Side-chain chemistry at a nanobody interface with a phage carrier domain

The site on this Caudoviricetes carrier domain-containing protein poses a mixed chemical problem. Its helices and loops place hydrophobic side chains beside polar and acidic ones, so a binder must cover nonpolar surface without leaving buried polar groups unpaired. The binder here is a nanobody, with both chains numbered sequentially. All structures are predicted, and each outcome is a computed rating of the interface rather than a measurement.

Target sequence: MLHINVVTSAVIQCLHALPTPRLNVNVAPFMAQPDTLVLDMGLDSLDWVEFAMALEDYEGIDCEVPDKLVSELVKQAEAQYLTVQQFCELLAARL

Starting nanobody: QVQLVESGGGLVQPGGSLRLSCAASGFKFYFYIMGWFRQDPGKEREFVAALSGNGYYTAYADSVKGRFTISRDNAKNTLYLQMNNPKPEDTAVYYCARIEYAFSDLSPENVGYWGQGTQVTVSS

Here is the predicted structure of the unmutated complex.
């Protein structure tokens, strides 16, 4: 529970720190809503690599992020129509 | 430790301009969604503006749209609010805020850290 809150905050902040204007923030006021689909975020594979690098550098994530973990979970989330909340839960379970 | 220190407040005439600054330290500034809030005496703090860590995304309260501009300089760890054409109703204490989120709105309850505030007074 504390871990999920840390991971959720890290995901949101890292998404909005990405060096790209592609993030679809049709969530007011540019926060991902828990029911937003990962598929709808508008990010490409390079953006997700940048996200993974940002996540490893984020102050609340003090553990190593396994190679390819983010890309594997994103592929799963897109294929299974998972929400941002579900993505955060999957990520928290693996960290 | 996280610190947010506002400056640049003061007295301004209607139709003039004022720029507020917020110096941030103790955290990796570029990661965080930052915002400005303001407070009248006896009232709750109200949202003014927010800016994403990358600077691409902004949100403004309807009452300030077109007049105020939020910006940041990540190399200097500084957040700004440019206040153009201020009105007497913009008189308030303005607070720099680091916004903390788990799927929430831009309300004061979701601010993790506040600055000390800087007074802006718009004369009539």
């Amino acid at each position: 529970m504390l871990h999920i809150n840390v991971v959720t905050s890290a995901v949101i902040q890292c998404l909005h720190a990405l060096p790209t204007p592609r993030l679809n923030v049709n969530v007011a006021p540019f926060m991902a809503q828990p029911d937003t689909l990962v598929l709808d975020m508008g990010l490409d594979s390079l953006d997700w690599v940048e996200f993974a690098m940002a996540l490893e550098d984020y102050e609340g994530i003090d553990c190593e992020v396994p190679d390819k973990l983010v890309s594997e979970l994103v592929k799963q989330a897109e294929a299974q129509y998972l929400t941002v909340q579900q993505f955060c839960e999957l990520l928290a379970a693996r960290l | 430790q996280v610190q947010l220190v506002e400056s640049g407040g003061g007295l301004v005439q209607p139709g003039g301009s004022l720029r507020l600054s917020c110096a941030a330290s103790g955290f990796k500034f570029y990661f965080y969604i930052m915002g400005w809030f303001r407070q009248d005496p006896g009232k709750e703090r109200e949202f003014v503006a927010a800016l994403s860590g990358n600077g691409y995304y902004t949100a403004y309260a309807d009452s300030v749209k077109g007049r105020f501009t939020i910006s940041r300089d990540n190399a200097k760890n500084t957040l700004y609010l440019q206040m153009n054409n201020p009105k007497p109703e913009d008189t308030a204490v303005y607070y720099c805020a680091r916004i903390e989120y788990a799927f929430s709105d831009l309300s004061p309850e979701n601010v993790g850290y506040w600055g000390q505030g800087t007074q802006v007074t718009v004369s009539s």

Each step mutates the working design, initially this nanobody, and is compared with it.

Step 1 changes S to Y at position 52 and Y to V at position 101. The serine lies against target H16 and F30, while the tyrosine contacts target M31 and forms a backbone hydrogen bond to S9. The variant ranks lower and is dropped. It has no reliable pose, so crowding at position 52 is only a possible explanation.

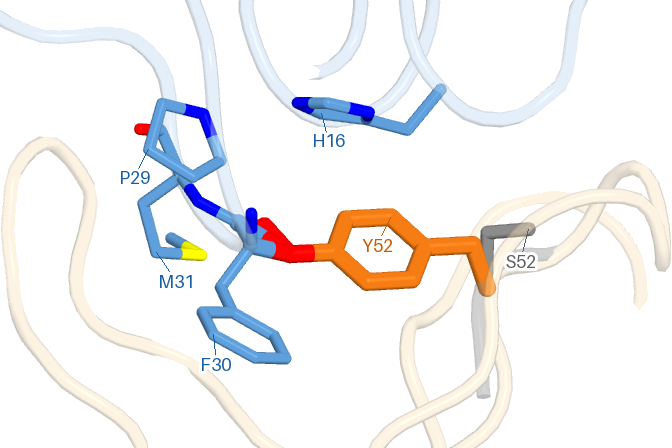
S to Y at position 52 near target H16 and F30, with the old side chain gray, the new one orange and target residues blue. Each close-up shows one of several predicted models, with close polar atoms joined by dashes; the text counts only contacts that most of the models share.

Step 2 mutates N to H at position 54 and Y to F at position 57, both in CDR2. The asparagine hydrogen-bonds to the backbone of target H16 and L18, and the tyrosine to that of P21 and L23. The predicted effect is negative, and the starting design stays. The complex cannot be modelled confidently, though disruption of these bonds is a plausible cause.

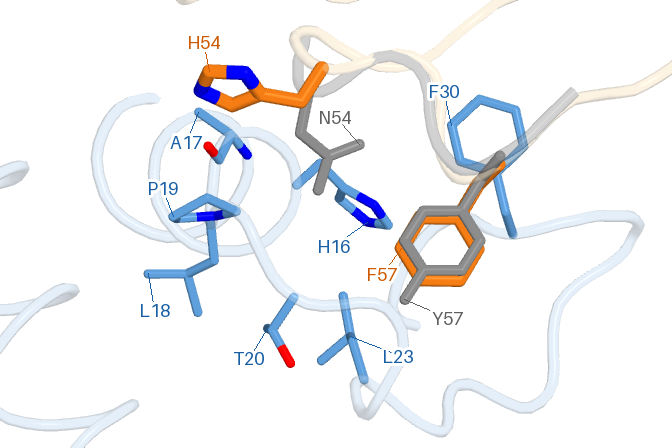
N to H at position 54 and Y to F at position 57, with target H16, L18 and L23.

Step 3 introduces I to F at position 33 and Y to D at position 57. The CDR1 isoleucine touches target H16 and F30, and the tyrosine lies along target P21, L23, V25 and F30. This variant is superior by the score and becomes the working design. Binder F33 adds packing against target Q13 while keeping a backbone bond to it, and binder D57 hydrogen-bonds to target H16. The larger ring may fill the site better, although the two contributions are not separated.

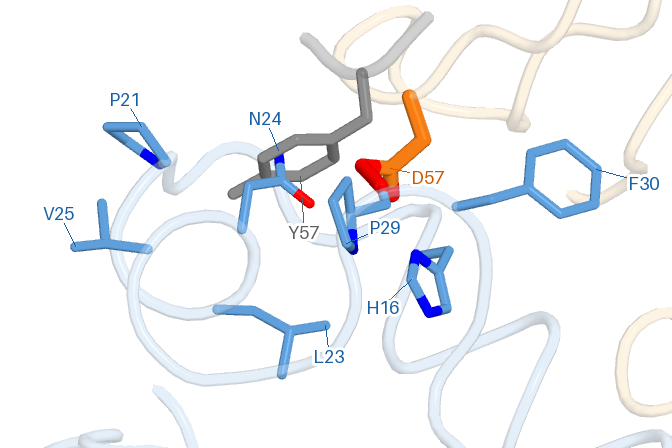
Y to D at position 57, with target H16, P21, L23 and F30.

Step 4 changes A to E at position 50, which contacts target F30, and S to Y at position 104, which grazes target M31. The ranking is essentially unchanged, and neither mutation is kept. The glutamate finds no stable partner, the tyrosine remains peripheral, and three other binder residues lose contact with target F30. The contacts do not explain why this costs so little.

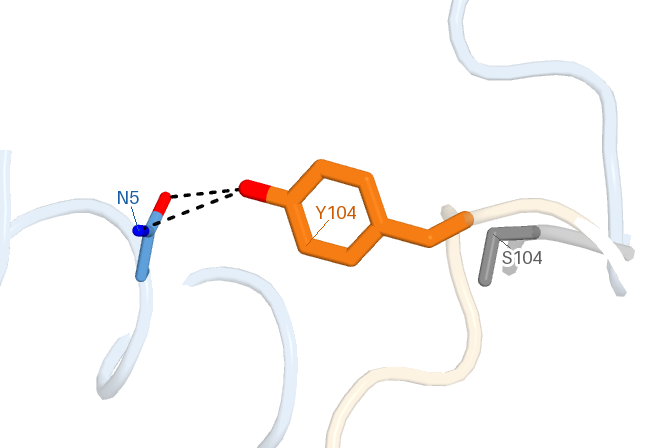
S to Y at position 104, with target N5.

Step 5 pairs G to N at position 53 with F to V at position 103. The glycine only brushes target H16 and A17, whereas the CDR3 phenylalanine rests on target T8 and I12. The variant is expected to be a much weaker binder and is discarded. No dependable pose emerges. Lost hydrophobic coverage or reduced backbone freedom in CDR2 could be responsible.

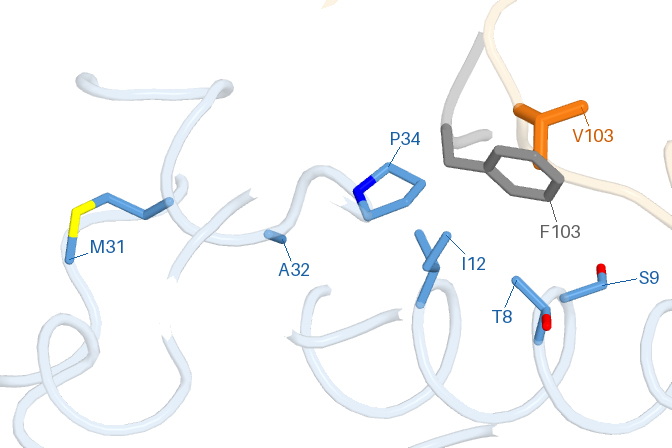
F to V at position 103, with target T8, S9 and I12.

Step 6 mutates F to I at position 31 and I to L at position 99. The phenylalanine contacts target C14, A54, D57 and Y58, and the isoleucine forms a backbone bond to target Q13. The modelled interaction gets stronger, and both mutations enter the working design. Binder L99 keeps that bond, and I31 gives up only target C14. Nearby, binder K28 loses its salt bridge to target D57, while R98 gains one to target E59, Y32 bonds to the E59 backbone and Y30 reaches target A17. The smaller side chain may let CDR1 settle differently.

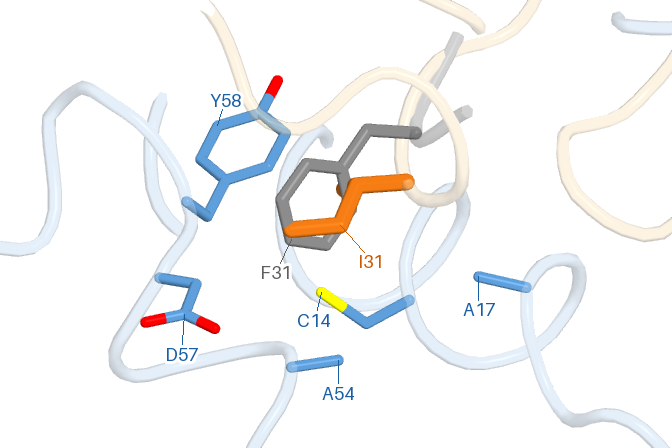
F to I at position 31, with target C14, A54, D57 and Y58.

Step 7 changes F to G at position 27, at the fringe of target E59, and I to L at position 31, which lies on target A54, D57 and Y58. The predicted effect is neutral, so the working design stands. The glycine has no lasting contact, the leucine loses target Y58, and binder Y113 gains a hydrogen bond to target E59. Either aliphatic side chain appears acceptable at position 31.

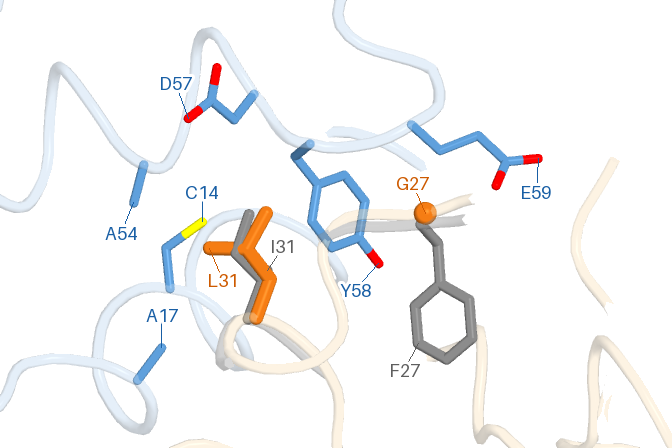
F to G at position 27 and I to L at position 31, with target A54, D57, Y58 and E59.

Step 8 combines I to F at position 31 with F to Y at position 33. The isoleucine sits on target A54, D57 and Y58, and the phenylalanine on target I12, Q13, H16 and F30. The variant ranks far lower and is set aside. Binder Y33 hydrogen-bonds to target H16 but leaves I12. Binder F31 regains target C14 and the K28 salt bridge returns, while the three contacts gained in step 6 disappear. That reversal may contribute, as may a hydroxyl placed among nonpolar groups.

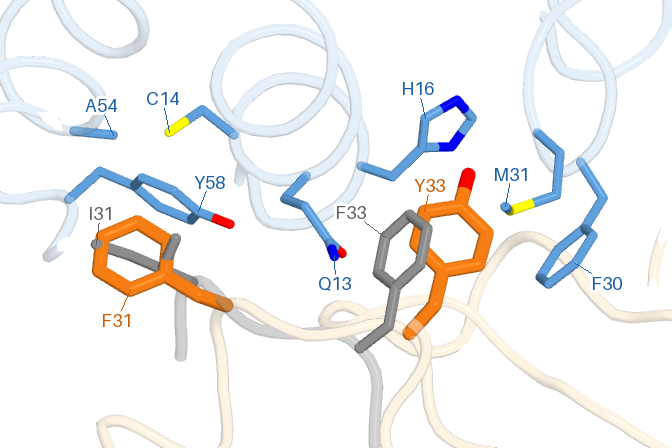
I to F at position 31 and F to Y at position 33, with target C14, H16, F30 and Y58.

Step 9 makes F to W at position 33, on target I12, Q13, H16 and F30, and S to L at position 52, beside target H16. The result is inferior by the score and is not retained. The tryptophan keeps the same partners and the leucine adds target P29 and F30, but binder N54 and D57 lose their bonds to target L18 and H16, respectively. The extra bulk probably displaces CDR2.

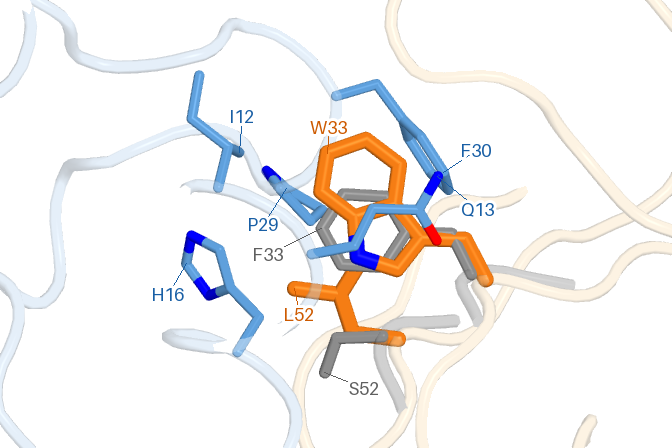
F to W at position 33 and S to L at position 52, with target Q13, H16 and F30.

Step 10 changes F to I at position 33, on the same four target residues, and D to R at position 57, which is hydrogen-bonded to target H16. The modelled interaction gets weaker, leaving the working design in place. The isoleucine no longer reaches target I12 or H16, and the arginine trades the H16 bond for one to the target V25 backbone. Two new CDR3 backbone bonds apparently fail to compensate.

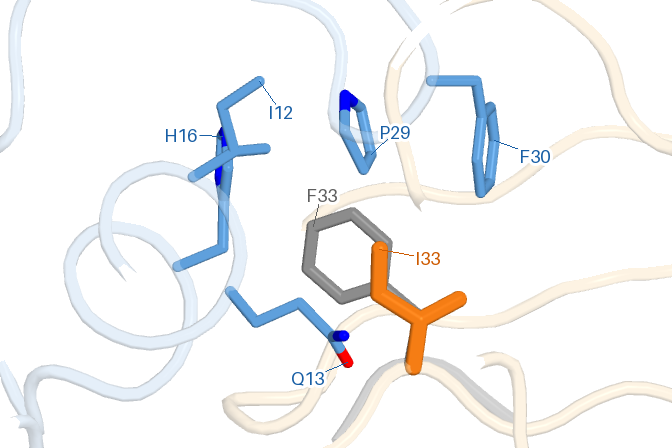
F to I at position 33, with target I12, Q13, H16 and F30.

Step 11 introduces N to L at position 54 and L to M at position 106. The asparagine bonds to the backbone of target H16 and L18, and the CDR3 leucine touches target F30. The predicted effect is strongly negative, and the variant is dropped. Methionine preserves the F30 contact, while binder L54 lies on target A17, L18 and P19 without any of the hydrogen bonds. Their loss is the likelier cause, since a hydrocarbon side chain cannot pair with backbone polar groups.

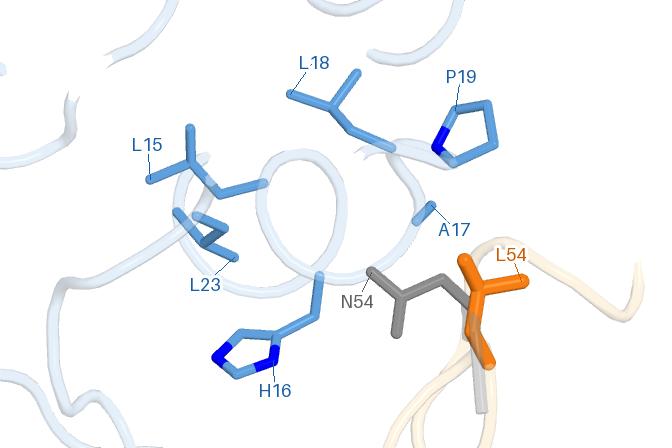
N to L at position 54, with target H16, A17, L18 and P19.

Step 12 mutates D to L at position 57, bonded to target H16, and A to W at position 59, against target F30. The variant ranks about level and is not adopted. The leucine touches target H16 without a hydrogen bond, and the tryptophan covers target P29 and F30. The aspartate's bond thus seems replaceable, perhaps by this added packing.

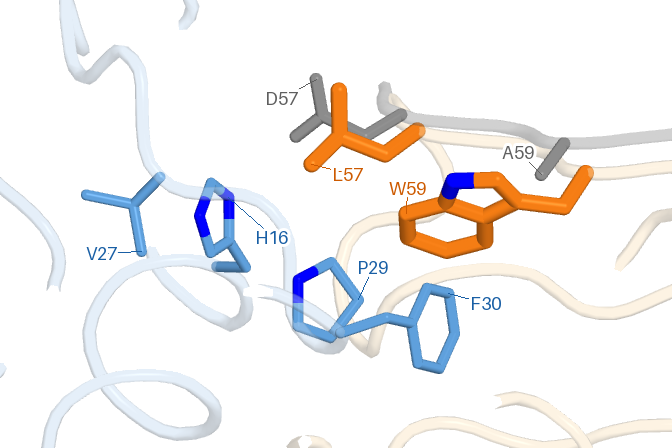
D to L at position 57 and A to W at position 59, with target H16, P29 and F30.

Step 13 changes L to A at position 99, whose backbone bonds to target Q13, and L to F at position 106, which contacts target F30. Predicted binding is about the same, and both leucines stay. The alanine only skims target Q13 and the phenylalanine has no consistent contact. Binder A102 now meets target S9, I12 and Q13, suggesting that CDR3 rearranges to offset the losses.

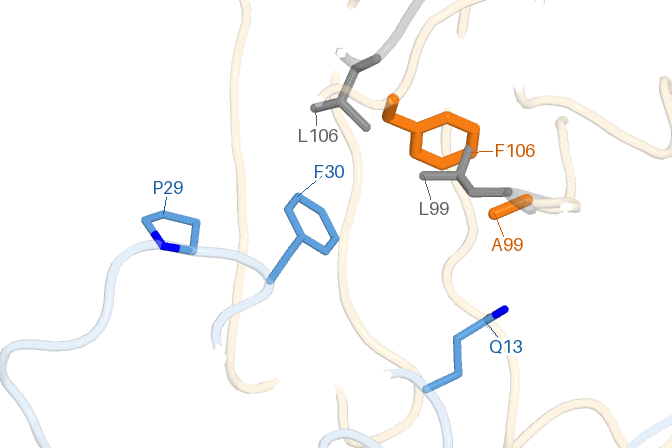
L to A at position 99 and L to F at position 106, with target Q13, P29 and F30.

Step 14 pairs Y to L at position 32 with L to E at position 106. The tyrosine rests on target Y58 and bonds to the E59 backbone, and the leucine touches target F30. This variant is expected to be a weaker binder and is discarded. Binder L32 makes only marginal contact, and E106 holds none. Because losing the position 106 contact is tolerated in step 13, the missing tyrosine is the more likely cause, though the new charge may also matter.

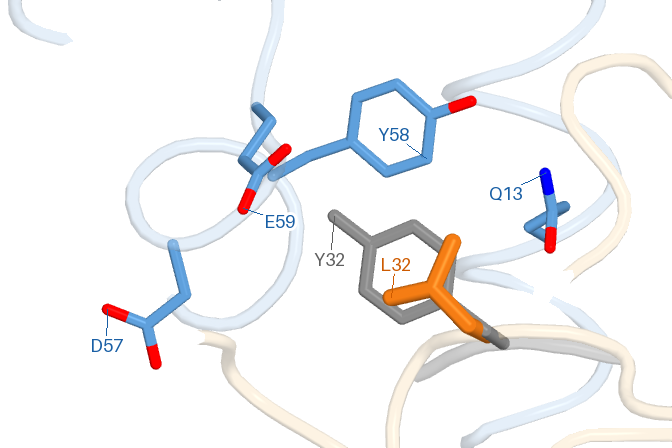
Y to L at position 32, with target Q13, Y58 and E59.

Step 15 makes Y to R at position 56, on target P21, and A to S at position 102, which lightly touches target S9 and M31. The modelled interaction is little changed, and the working design is retained. The arginine bonds to the backbone of target L18, P19 and T20, while the serine has no regular partner. Polar bonding seems an even exchange for ring packing on this loop.

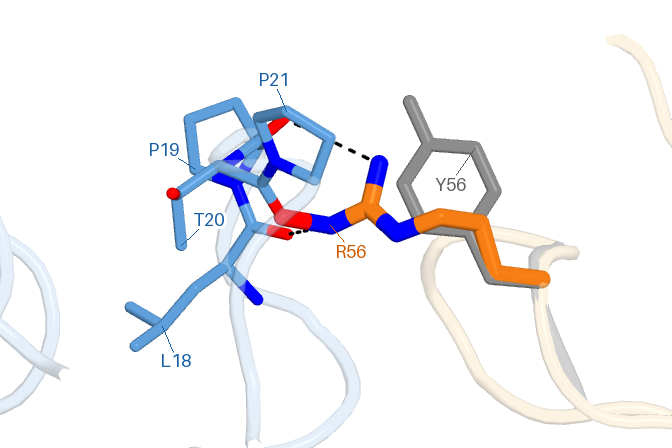
Y to R at position 56, with target L18, P19, T20 and P21.

Step 16 changes I to F at position 31, on target A54, D57 and Y58, and A to D at position 102, at the edge of target S9 and M31. The variant is far inferior by the score and is not kept. The aspartate contacts target P29 and bonds to the M31 backbone. Binder F31 again reaches target C14, while Y32 loses its bond to target E59 and F33 leaves target I12 and F30. The resemblance to step 8 implicates F31, although neither step tests it alone.

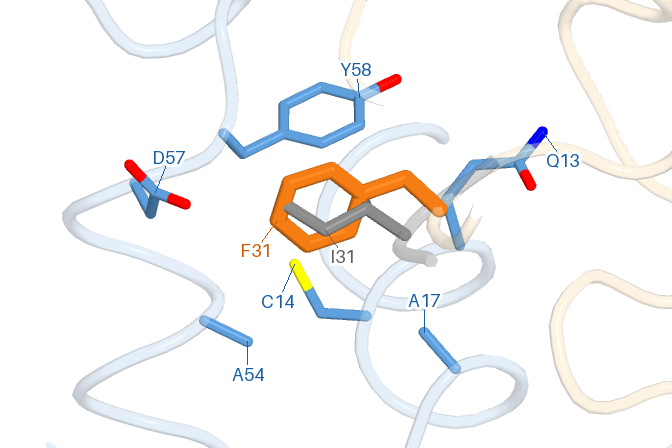
I to F at position 31, with target C14, A54, D57 and Y58.

The best design overall comes from step 6 and carries I31, F33, D57 and L99. It ranks far higher than the start, and its interface is predicted with moderate confidence.

Final nanobody: QVQLVESGGGLVQPGGSLRLSCAASGFKFYIYFMGWFRQDPGKEREFVAALSGNGYDTAYADSVKGRFTISRDNAKNTLYLQMNNPKPEDTAVYYCARLEYAFSDLSPENVGYWGQGTQVTVSS

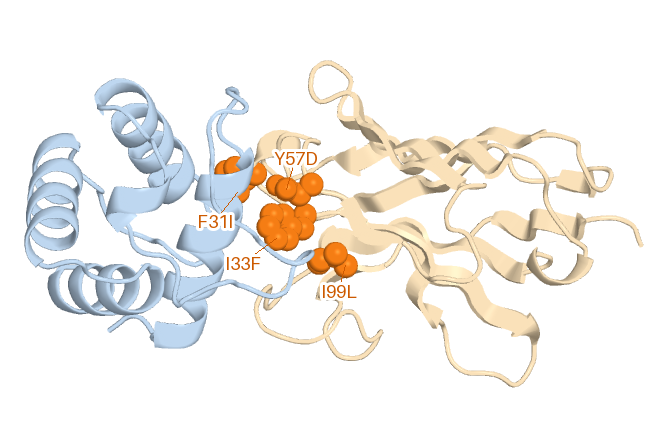
The whole final complex, with the target pale blue, the binder pale orange and side chains that differ from the start as orange spheres.

The predictions favor an interface carried by binder positions 31 to 33 and 54, though paired mutations make each assignment an inference. Position 31 suits isoleucine or leucine against target A54 and D57, and position 32 a tyrosine that reaches target Y58 and E59, with binder R98 supplying a salt bridge. Position 33 suits phenylalanine against target I12, Q13, H16 and F30. Position 54 suits asparagine, which pairs with the target backbone at H16 and L18. Binder positions 50, 56, 57, 59, 99 and 104 tolerate some variation. The predictions argue against phenylalanine at 31, bulk at 52 and replacement of binder Y32, F33 or N54, and they give reason for caution in changing binder G53 and F103.